# Fitting a helical minibinder to a strand-rich target

Our target was a dipeptidylpeptidase IV N-terminal domain-containing protein from a Chloroflexota bacterium, possibly just one domain of it. The site lay across several strands and their neighbouring loops, and the binder was an 82-residue helical miniprotein.

Target sequence: MELIKKYISDLKNISWISYDENSDAVYYQENSVEINANKRKSKIFKIDLQTNINSEVTDGDNDSTPKISPDGKNLAYIKKNKISDNLNLNSLIIKDLSNGKETQITSNNQTIATAYDSTGAFNWNNDSSHIAYTYRNIEERDNDSEPYVVNRIRYRQDVLDG

Starting binder: SEEEDKEFARMAKEIEALFRLAFASGELNPELLRRLIRAALRNRKKAKDPKTREFAEDLAIEMLSELNKLIEEEAEKEEEKQ

In silico complex, binder last:
Amino acid sequence: MELIKKYISDLKNISWISYDENSDAVYYQENSVEINANKRKSKIFKIDLQTNINSEVTDGDNDSTPKISPDGKNLAYIKKNKISDNLNLNSLIIKDLSNGKETQITSNNQTIATAYDSTGAFNWNNDSSHIAYTYRNIEERDNDSEPYVVNRIRYRQDVLDG
Amino acid sequence: SEEEDKEFARMAKEIEALFRLAFASGELNPELLRRLIRAALRNRKKAKDPKTREFAEDLAIEMLSELNKLIEEEAEKEEEKQ
């Protein structure tokens, strides 16, 4: 009986979606477990609701929280990068969907903070011209090269070019 | 207004009722799911009440998961024919 293979495939779930009414497509986060490596993955996909075609949108295994801009031109998401053995950096990335170019909005000393309700740690404004986000700073300790997260949550709003 | 918020909450519950009925009766198909997902997400965009927005989003996530299952099942059937 291949029941075990069926249950392993059921270790996938969707945890975040963002609908682009302009292209009638849904961007979504799919979480999965790679059993052989005992690793958790999060990837961002797009499904075209006209054709049901699925495709990967970003190429990372730790990409999360996709939010399409209201005008459909840019996808904002969080990319997790390892800084040290016990510290990860959650960077805010904006992908220009017309050419695929990505811009990291947060600096390498900032990590996105998830301290609020269902609206998450970042949001587009209504006309797609600004993105607002909350973050914490990462600093080095005295006499120690190992970084740590500063406890204070900060707010910032960045203007997008063009 | 409070009246608009009540209307969006009612519409979200109607979308859920259609989904649950089709699921229980075995009549769930990709075309219906696409329509319900689109409706739920448009409802979420218009609703201002956080509870209504969260309900509509959770419903859309569940329906998308079912759509992906149907797509995967269809792909598996094509592989078995080879």

At the outset, the binder's helix 2 faced target Ile17, Tyr19, Glu21, Asp24 and Leu49, while helix 3 lay over target Ile14, Ile17, Tyr28, Ile47 and Asn52. Each candidate was built from, and compared with, the best design so far: the baseline. Substitutions always refer to the binder.

All the structures and binding changes came from computational prediction, and none was measured.

## 1. Arg42 to Ile and Ser65 to Met

Predicted binding deteriorated sharply after these substitutions. In helix 2, Arg42 had formed a salt bridge with target Glu21, which isoleucine cannot do. In helix 3, Ser65 had only grazed target Ile14. The candidate could not be placed reliably, so its new contacts were unknown.

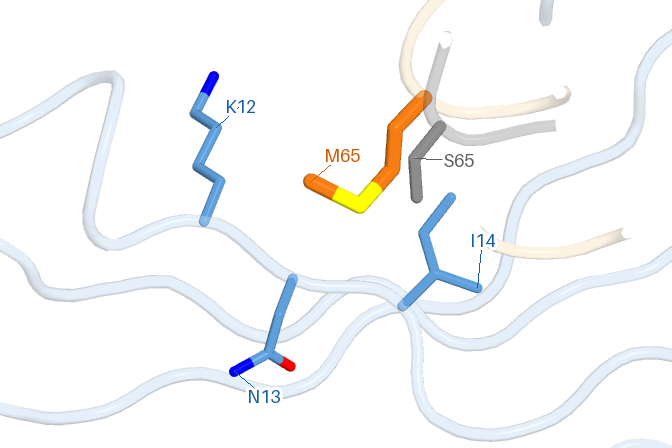
Ser65 to Met near target Asn13 and Ile14, with the old side chain gray, the new one orange and target residues blue. Dashes in these pictures mark polar contacts in a single prediction; the text counts only contacts that most of the models share.

## 2. Arg42 to Met and Glu57 to Lys

Modelled binding strength seemed far below the baseline. Methionine removed the charge that had paired with target Glu21, while lysine reversed a charge in helix 3, against target Ile17. With no dependable complex, either could have been responsible.

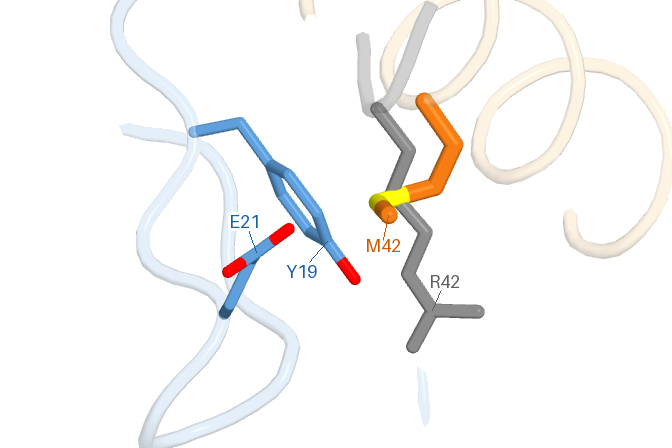
Arg42 to Met beside target Tyr19 and Glu21.

## 3. Arg34 to Ile, Arg42 to Phe and Leu64 to Met

These substitutions were predicted to hinder binding severely, leaving the binder's position uncertain. Arg34, in helix 2, had hydrogen-bonded to the backbone of target Leu49. Neither that bond nor the Arg42 salt bridge was possible with hydrocarbon side chains. Methionine also replaced a helix 3 leucine nestled among target Ile14, Tyr28 and Ile47.

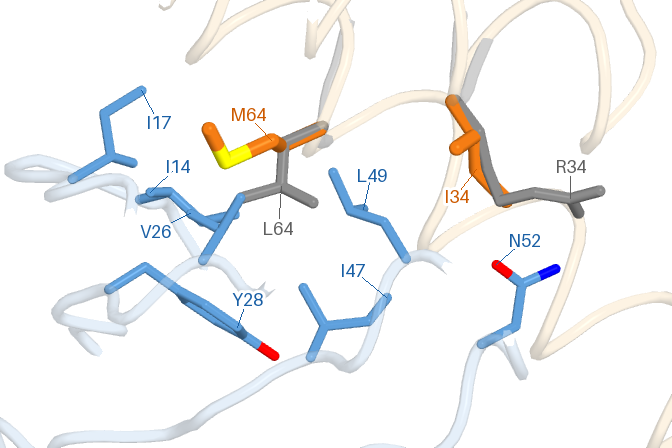
Leu64 to Met and Arg34 to Ile, overlaid on the earlier pose, near target Ile14, Tyr28, Ile47 and Leu49.

## 4. Arg42 to Lys and Glu57 to Phe

Predicted binding improved with this pair. Lys42 gave up the salt bridge to target Glu21 and instead rested against Tyr19, so that bridge was not indispensable. Where Glu57 had touched target Ile17, Phe57 reached both Trp16 and Ile17. An aromatic ring plausibly suited that nonpolar surface better than a carboxylate, though the two contributions could not be separated. This became the baseline.

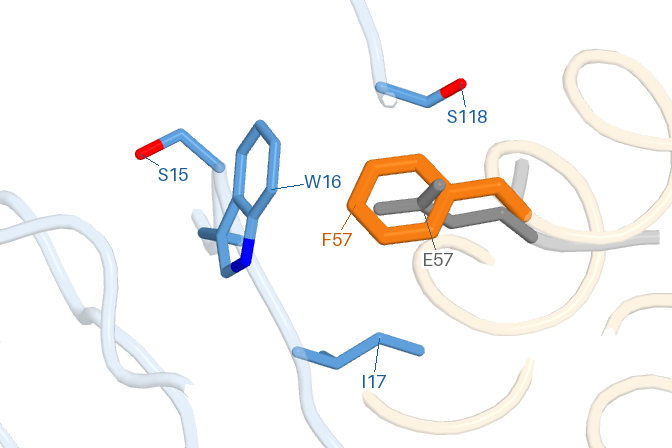
Glu57 to Phe beside target Trp16, Ile17 and Ser118.

## 5. Arg38 to Lys and Lys42 to Ser

Computed binding strength appeared much lower than the baseline's, and no convincing arrangement emerged. Arg38, in helix 2, had lain against target Tyr19 and formed a salt bridge with Asp24. Lysine kept the charge but lacked arginine's flat, hydrogen-bonding tip, and Ser42 was probably too short to reach Tyr19.

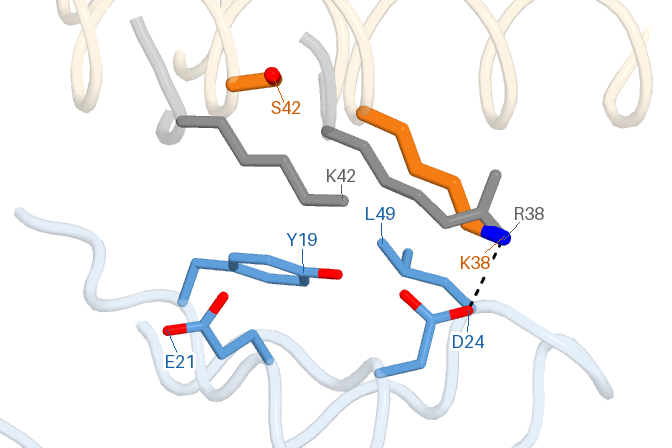
Arg38 to Lys and Lys42 to Ser near target Tyr19, Glu21 and Asp24.

## 6. Arg44 to Ile, Glu54 to Asn and Leu64 to Gln

This trio was expected to hinder binding greatly, and gave no trustworthy complex. In the baseline, Arg44 in helix 2 and Glu54 in helix 3 both hydrogen-bonded to target Ser118. Isoleucine could not do so, and asparagine had less reach. Gln64, meanwhile, brought a polar amide to a largely hydrophobic patch.

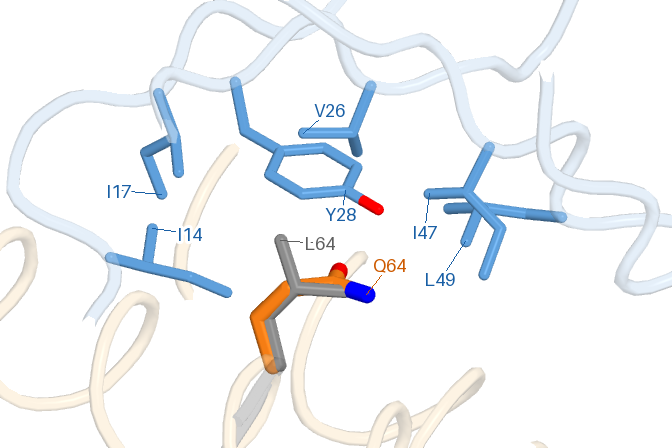
Leu64 to Gln, overlaid on the earlier pose, among target Ile14, Tyr28 and Ile47.

## 7. Arg38 to Leu and Ile61 to Met

Modelled binding deteriorated steeply, with the placement unresolved. Leucine offered no charge to target Asp24. Ile61, in helix 3, had covered target Ile14, Ser15 and Ile17, and flexible methionine may have fitted there less snugly.

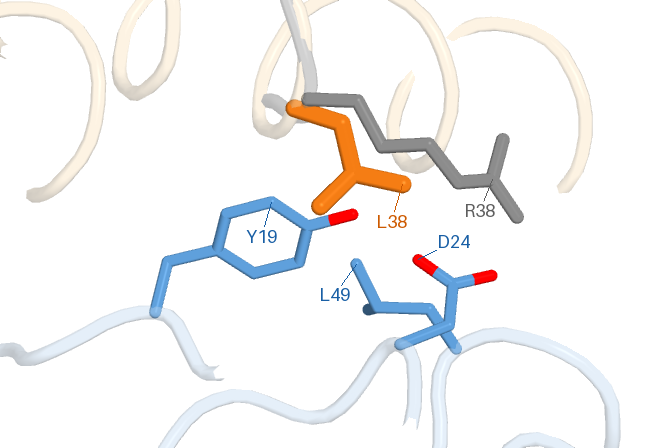
Arg38 to Leu, overlaid on the earlier pose, near target Tyr19 and Asp24.

## 8. Arg44 to Lys, Leu64 to Tyr and Ile71 to Leu

Predicted binding strength fell well short of the baseline. Two changes were conservative: Arg44 had bonded to target Ser118, and Ile71, late in helix 3, had leaned on target Asn52. Tyrosine may have been too bulky for Leu64's niche, but no reliable structure showed this.

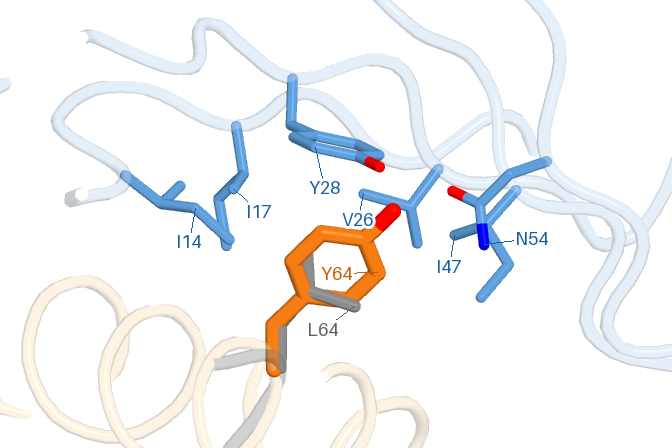
Leu64 to Tyr, overlaid on the earlier pose, among target Ile14, Tyr28 and Ile47.

## 9. Ile61 to Trp and Ser65 to Trp

The two tryptophans were predicted to hinder binding badly, and the binder found no definite position. They sat one helical turn apart, where Ile61 had pressed against the target strand and Ser65 had just brushed its Ile14. Crowding was a plausible explanation.

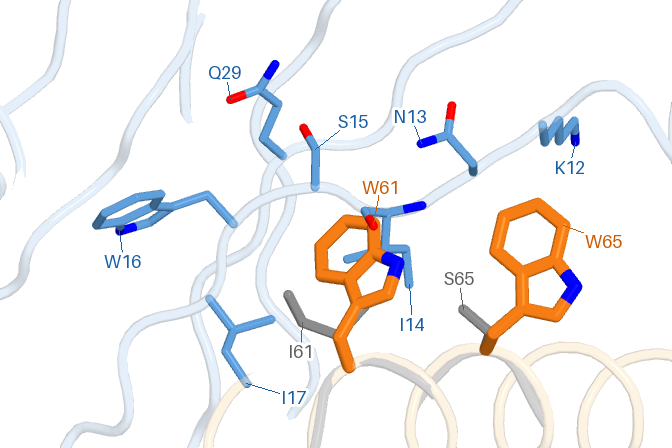
Ile61 to Trp and Ser65 to Trp, overlaid on the earlier pose, along target Ile14 through Ile17.

## 10. Phe57 to Met, Ala60 to Ile and Ile71 to Gly

Computed binding deteriorated dramatically, without a credible complex. Methionine removed the ring against target Trp16 and Ile17, while isoleucine added bulk where Ala60 had skimmed Ile17. Glycine removed the side chain touching target Asn52 and may also have loosened helix 3.

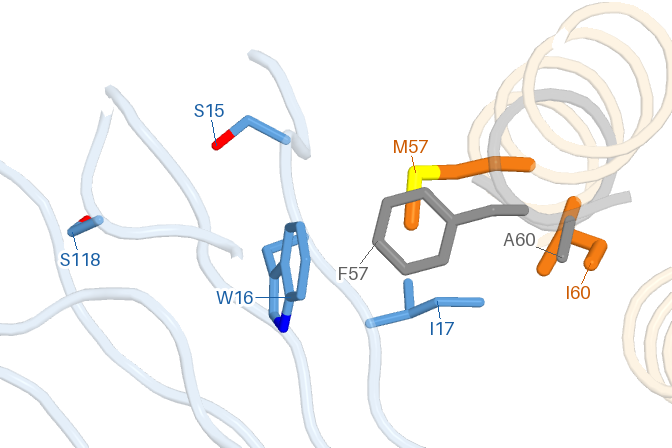
Phe57 to Met and Ala60 to Ile near target Trp16 and Ile17.

## 11. Ile61 to Val and Leu64 to Ile

Modelled binding strength seemed far lower than for the baseline, and the placement was doubtful. Both residues had flanked target Ile14, and both stayed hydrophobic. Valine was shorter, however, and isoleucine branched closer to the backbone, suggesting that exact shape mattered at one or both positions.

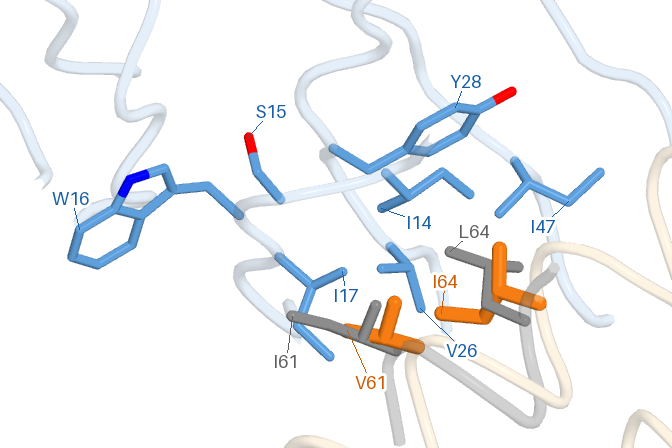
Leu64 to Ile and Ile61 to Val near target Ile14, Ile17, Tyr28 and Ile47.

## 12. Arg38 to His, Phe57 to Leu and Ile61 to Leu

This combination was expected to hinder binding heavily, and yielded no settled arrangement. Histidine, shorter and usually neutral, was probably a poor partner for target Asp24. The leucines reshaped both side chains of helix 3 that had packed against target Ile17.

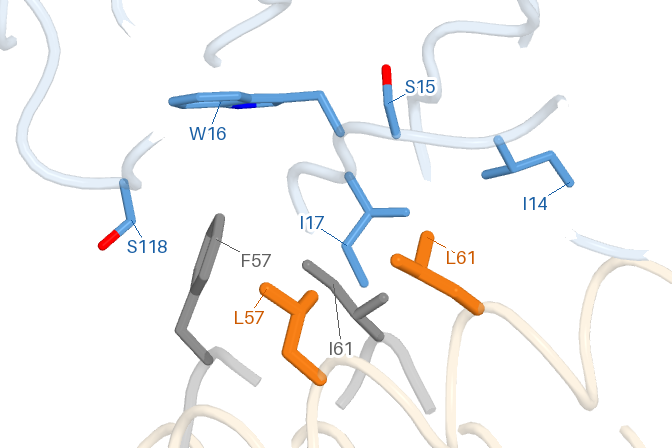
Ile61 to Leu and Phe57 to Leu beside target Ile14, Trp16 and Ile17.

## 13. Leu64 to Met and Leu67 to Ser

Predicted binding deteriorated drastically, again without a reliable structure. Both helix 3 leucines had rested on target Ile47. A flexible methionine and a small, polar serine may have left it poorly covered.

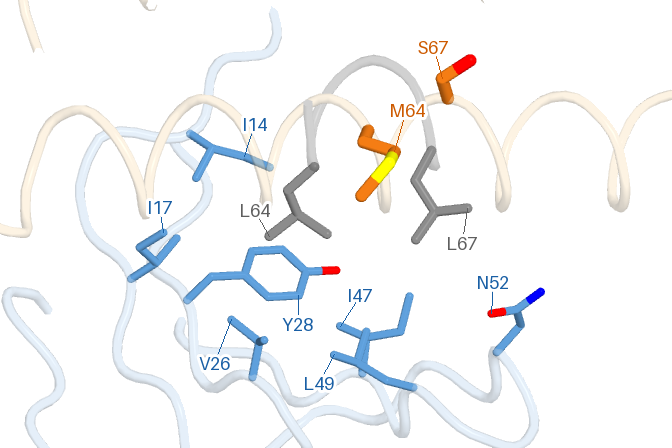
Leu64 to Met and Leu67 to Ser, overlaid on the earlier pose, around target Tyr28 and Ile47.

## 14. Arg34 to Gln and Lys45 to Asn

Computed binding strength appeared higher than the baseline's. Gln34 preserved arginine's packing and hydrogen bonds with target Asn52 and Leu49, including the backbone bond, so a neutral amide apparently sufficed. In helix 2, Asn45 exchanged a salt bridge with target Glu21 for glancing contact with Tyr19 and Glu21. These contacts did not explain the gain, but both substitutions were carried forward.

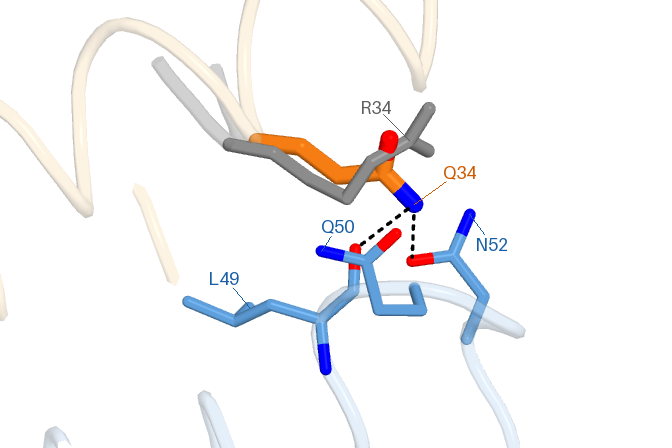
Arg34 to Gln beside target Leu49, Gln50 and Asn52.

## 15. Lys42 to Leu and Ala60 to Thr

These changes were predicted to hinder binding greatly, and the complex was poorly defined. Lysine had lain along target Tyr19, near acidic Glu21, and leucine lacked both its reach and its charge. Threonine added a branched, polar group close to target Ile17.

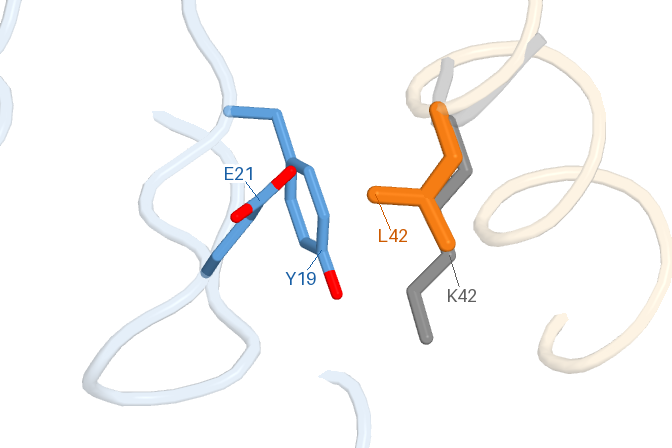
Lys42 to Leu near target Tyr19 and Glu21.

## 16. Pro30 to Leu and Leu67 to Ala

Modelled binding deteriorated severely, with no dependable placement. Pro30, at the start of helix 2, had only brushed target Asn52, though it may have helped shape the binder. Ala67, like the earlier serine, was probably too small to cover target Ile47.

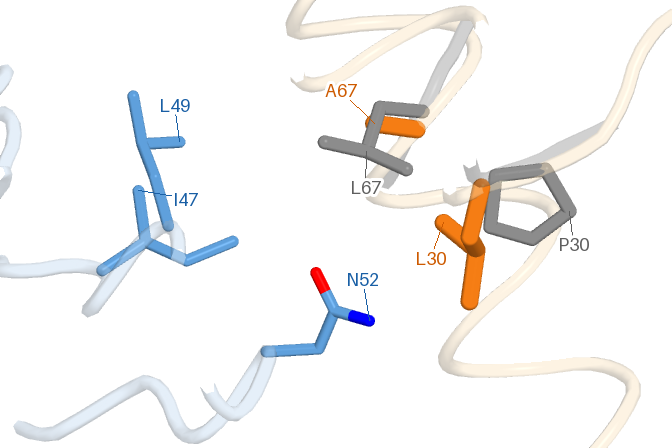
Leu67 to Ala and Pro30 to Leu near target Ile47, Leu49 and Asn52.

## 17. Lys51 to Ala, Glu54 to Gln and Ser65 to Thr

Predicted binding strength rose above the baseline. By then Glu54 had no stable target contact, whereas Gln54 hydrogen-bonded to target Ser118, including its backbone. An amide can donate as well as accept hydrogen bonds, which may have helped. Binder Arg44 also regained its bond to Ser118, and Phe57 packed against that serine. Elsewhere in helix 3, position 51 still made no lasting contact and Thr65 still just grazed target Ile14. All three entered the baseline.

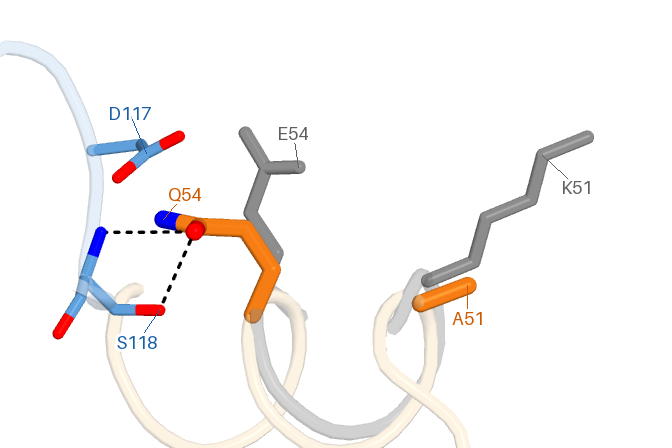
Glu54 to Gln and Lys51 to Ala, with target Asp117 and Ser118.

## 18. Leu21 to Ala and Lys46 to Arg

This pair was predicted to help binding. Lys46, in helix 2, had no persistent target contact, but the longer arginine formed a salt bridge with target Glu21. Position 21, in helix 1, lacked steady contact before and after, so any effect there was probably indirect. Binder Leu41 also gained packing against target Val26. Both substitutions were kept.

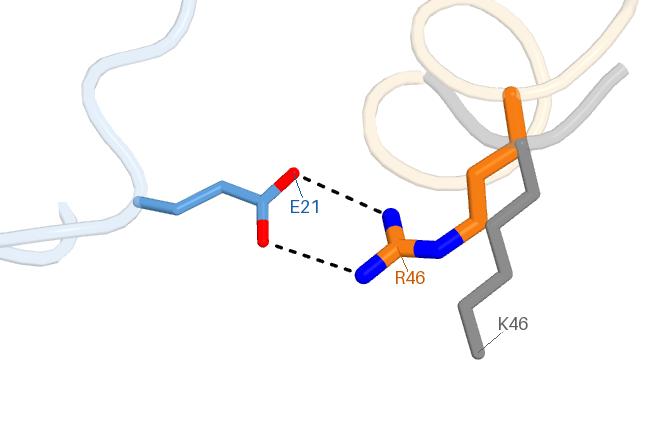
Lys46 to Arg beside target Glu21.

## What this target wanted

The best design combined the substitutions of candidates 4, 14, 17 and 18. It was confidently placed, and its predicted binding far exceeded that of the starting design.

Final binder: SEEEDKEFARMAKEIEALFRAAFASGELNPELLQRLIRAALKNRNRAKDPATRQFAFDLAIEMLTELNKLIEEEAEKEEEKQ

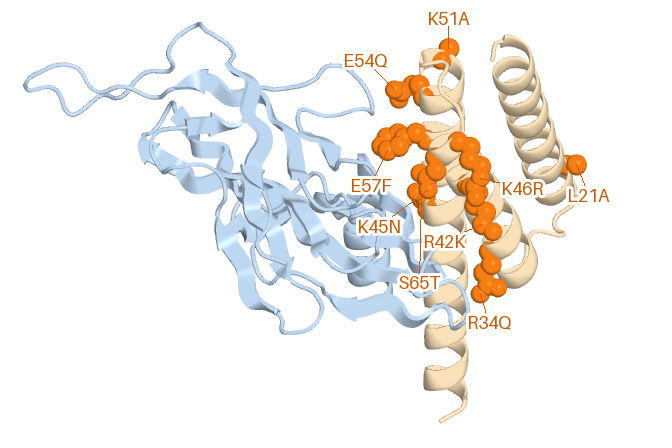
The whole final complex, with the target pale blue, the binder pale orange and side chains that differed from the start as orange spheres.

Because substitutions always came in groups, the lessons about individual positions remained inferences. The predictions favored a closely fitted hydrophobic centre: binder Leu41 on target Ile17, Tyr19 and Val26, aromatic Phe57 on Trp16 and Ile17, and Ile61, Leu64 and Leu67 spanning Ile14, Ile17, Tyr28 and Ile47.

Around that centre, they favored long, positive binder side chains, with Arg38 at target Asp24, Lys42 along Tyr19 and Arg46 at Glu21. Hydrogen bonds completed the rim: binder Gln34 to target Leu49 and Asn52, Arg44 and Gln54 to Ser118, Asn45 to Glu21, and Asn68 to Tyr28 and Asn54.

The predictions argued against uncharged residues at binder position 42, bulk at 60 or 65, and small residues at 67. Above all, they cautioned against replacing Arg38, Ile61 or Leu64: every candidate that did so, however conservatively, had far weaker predicted binding.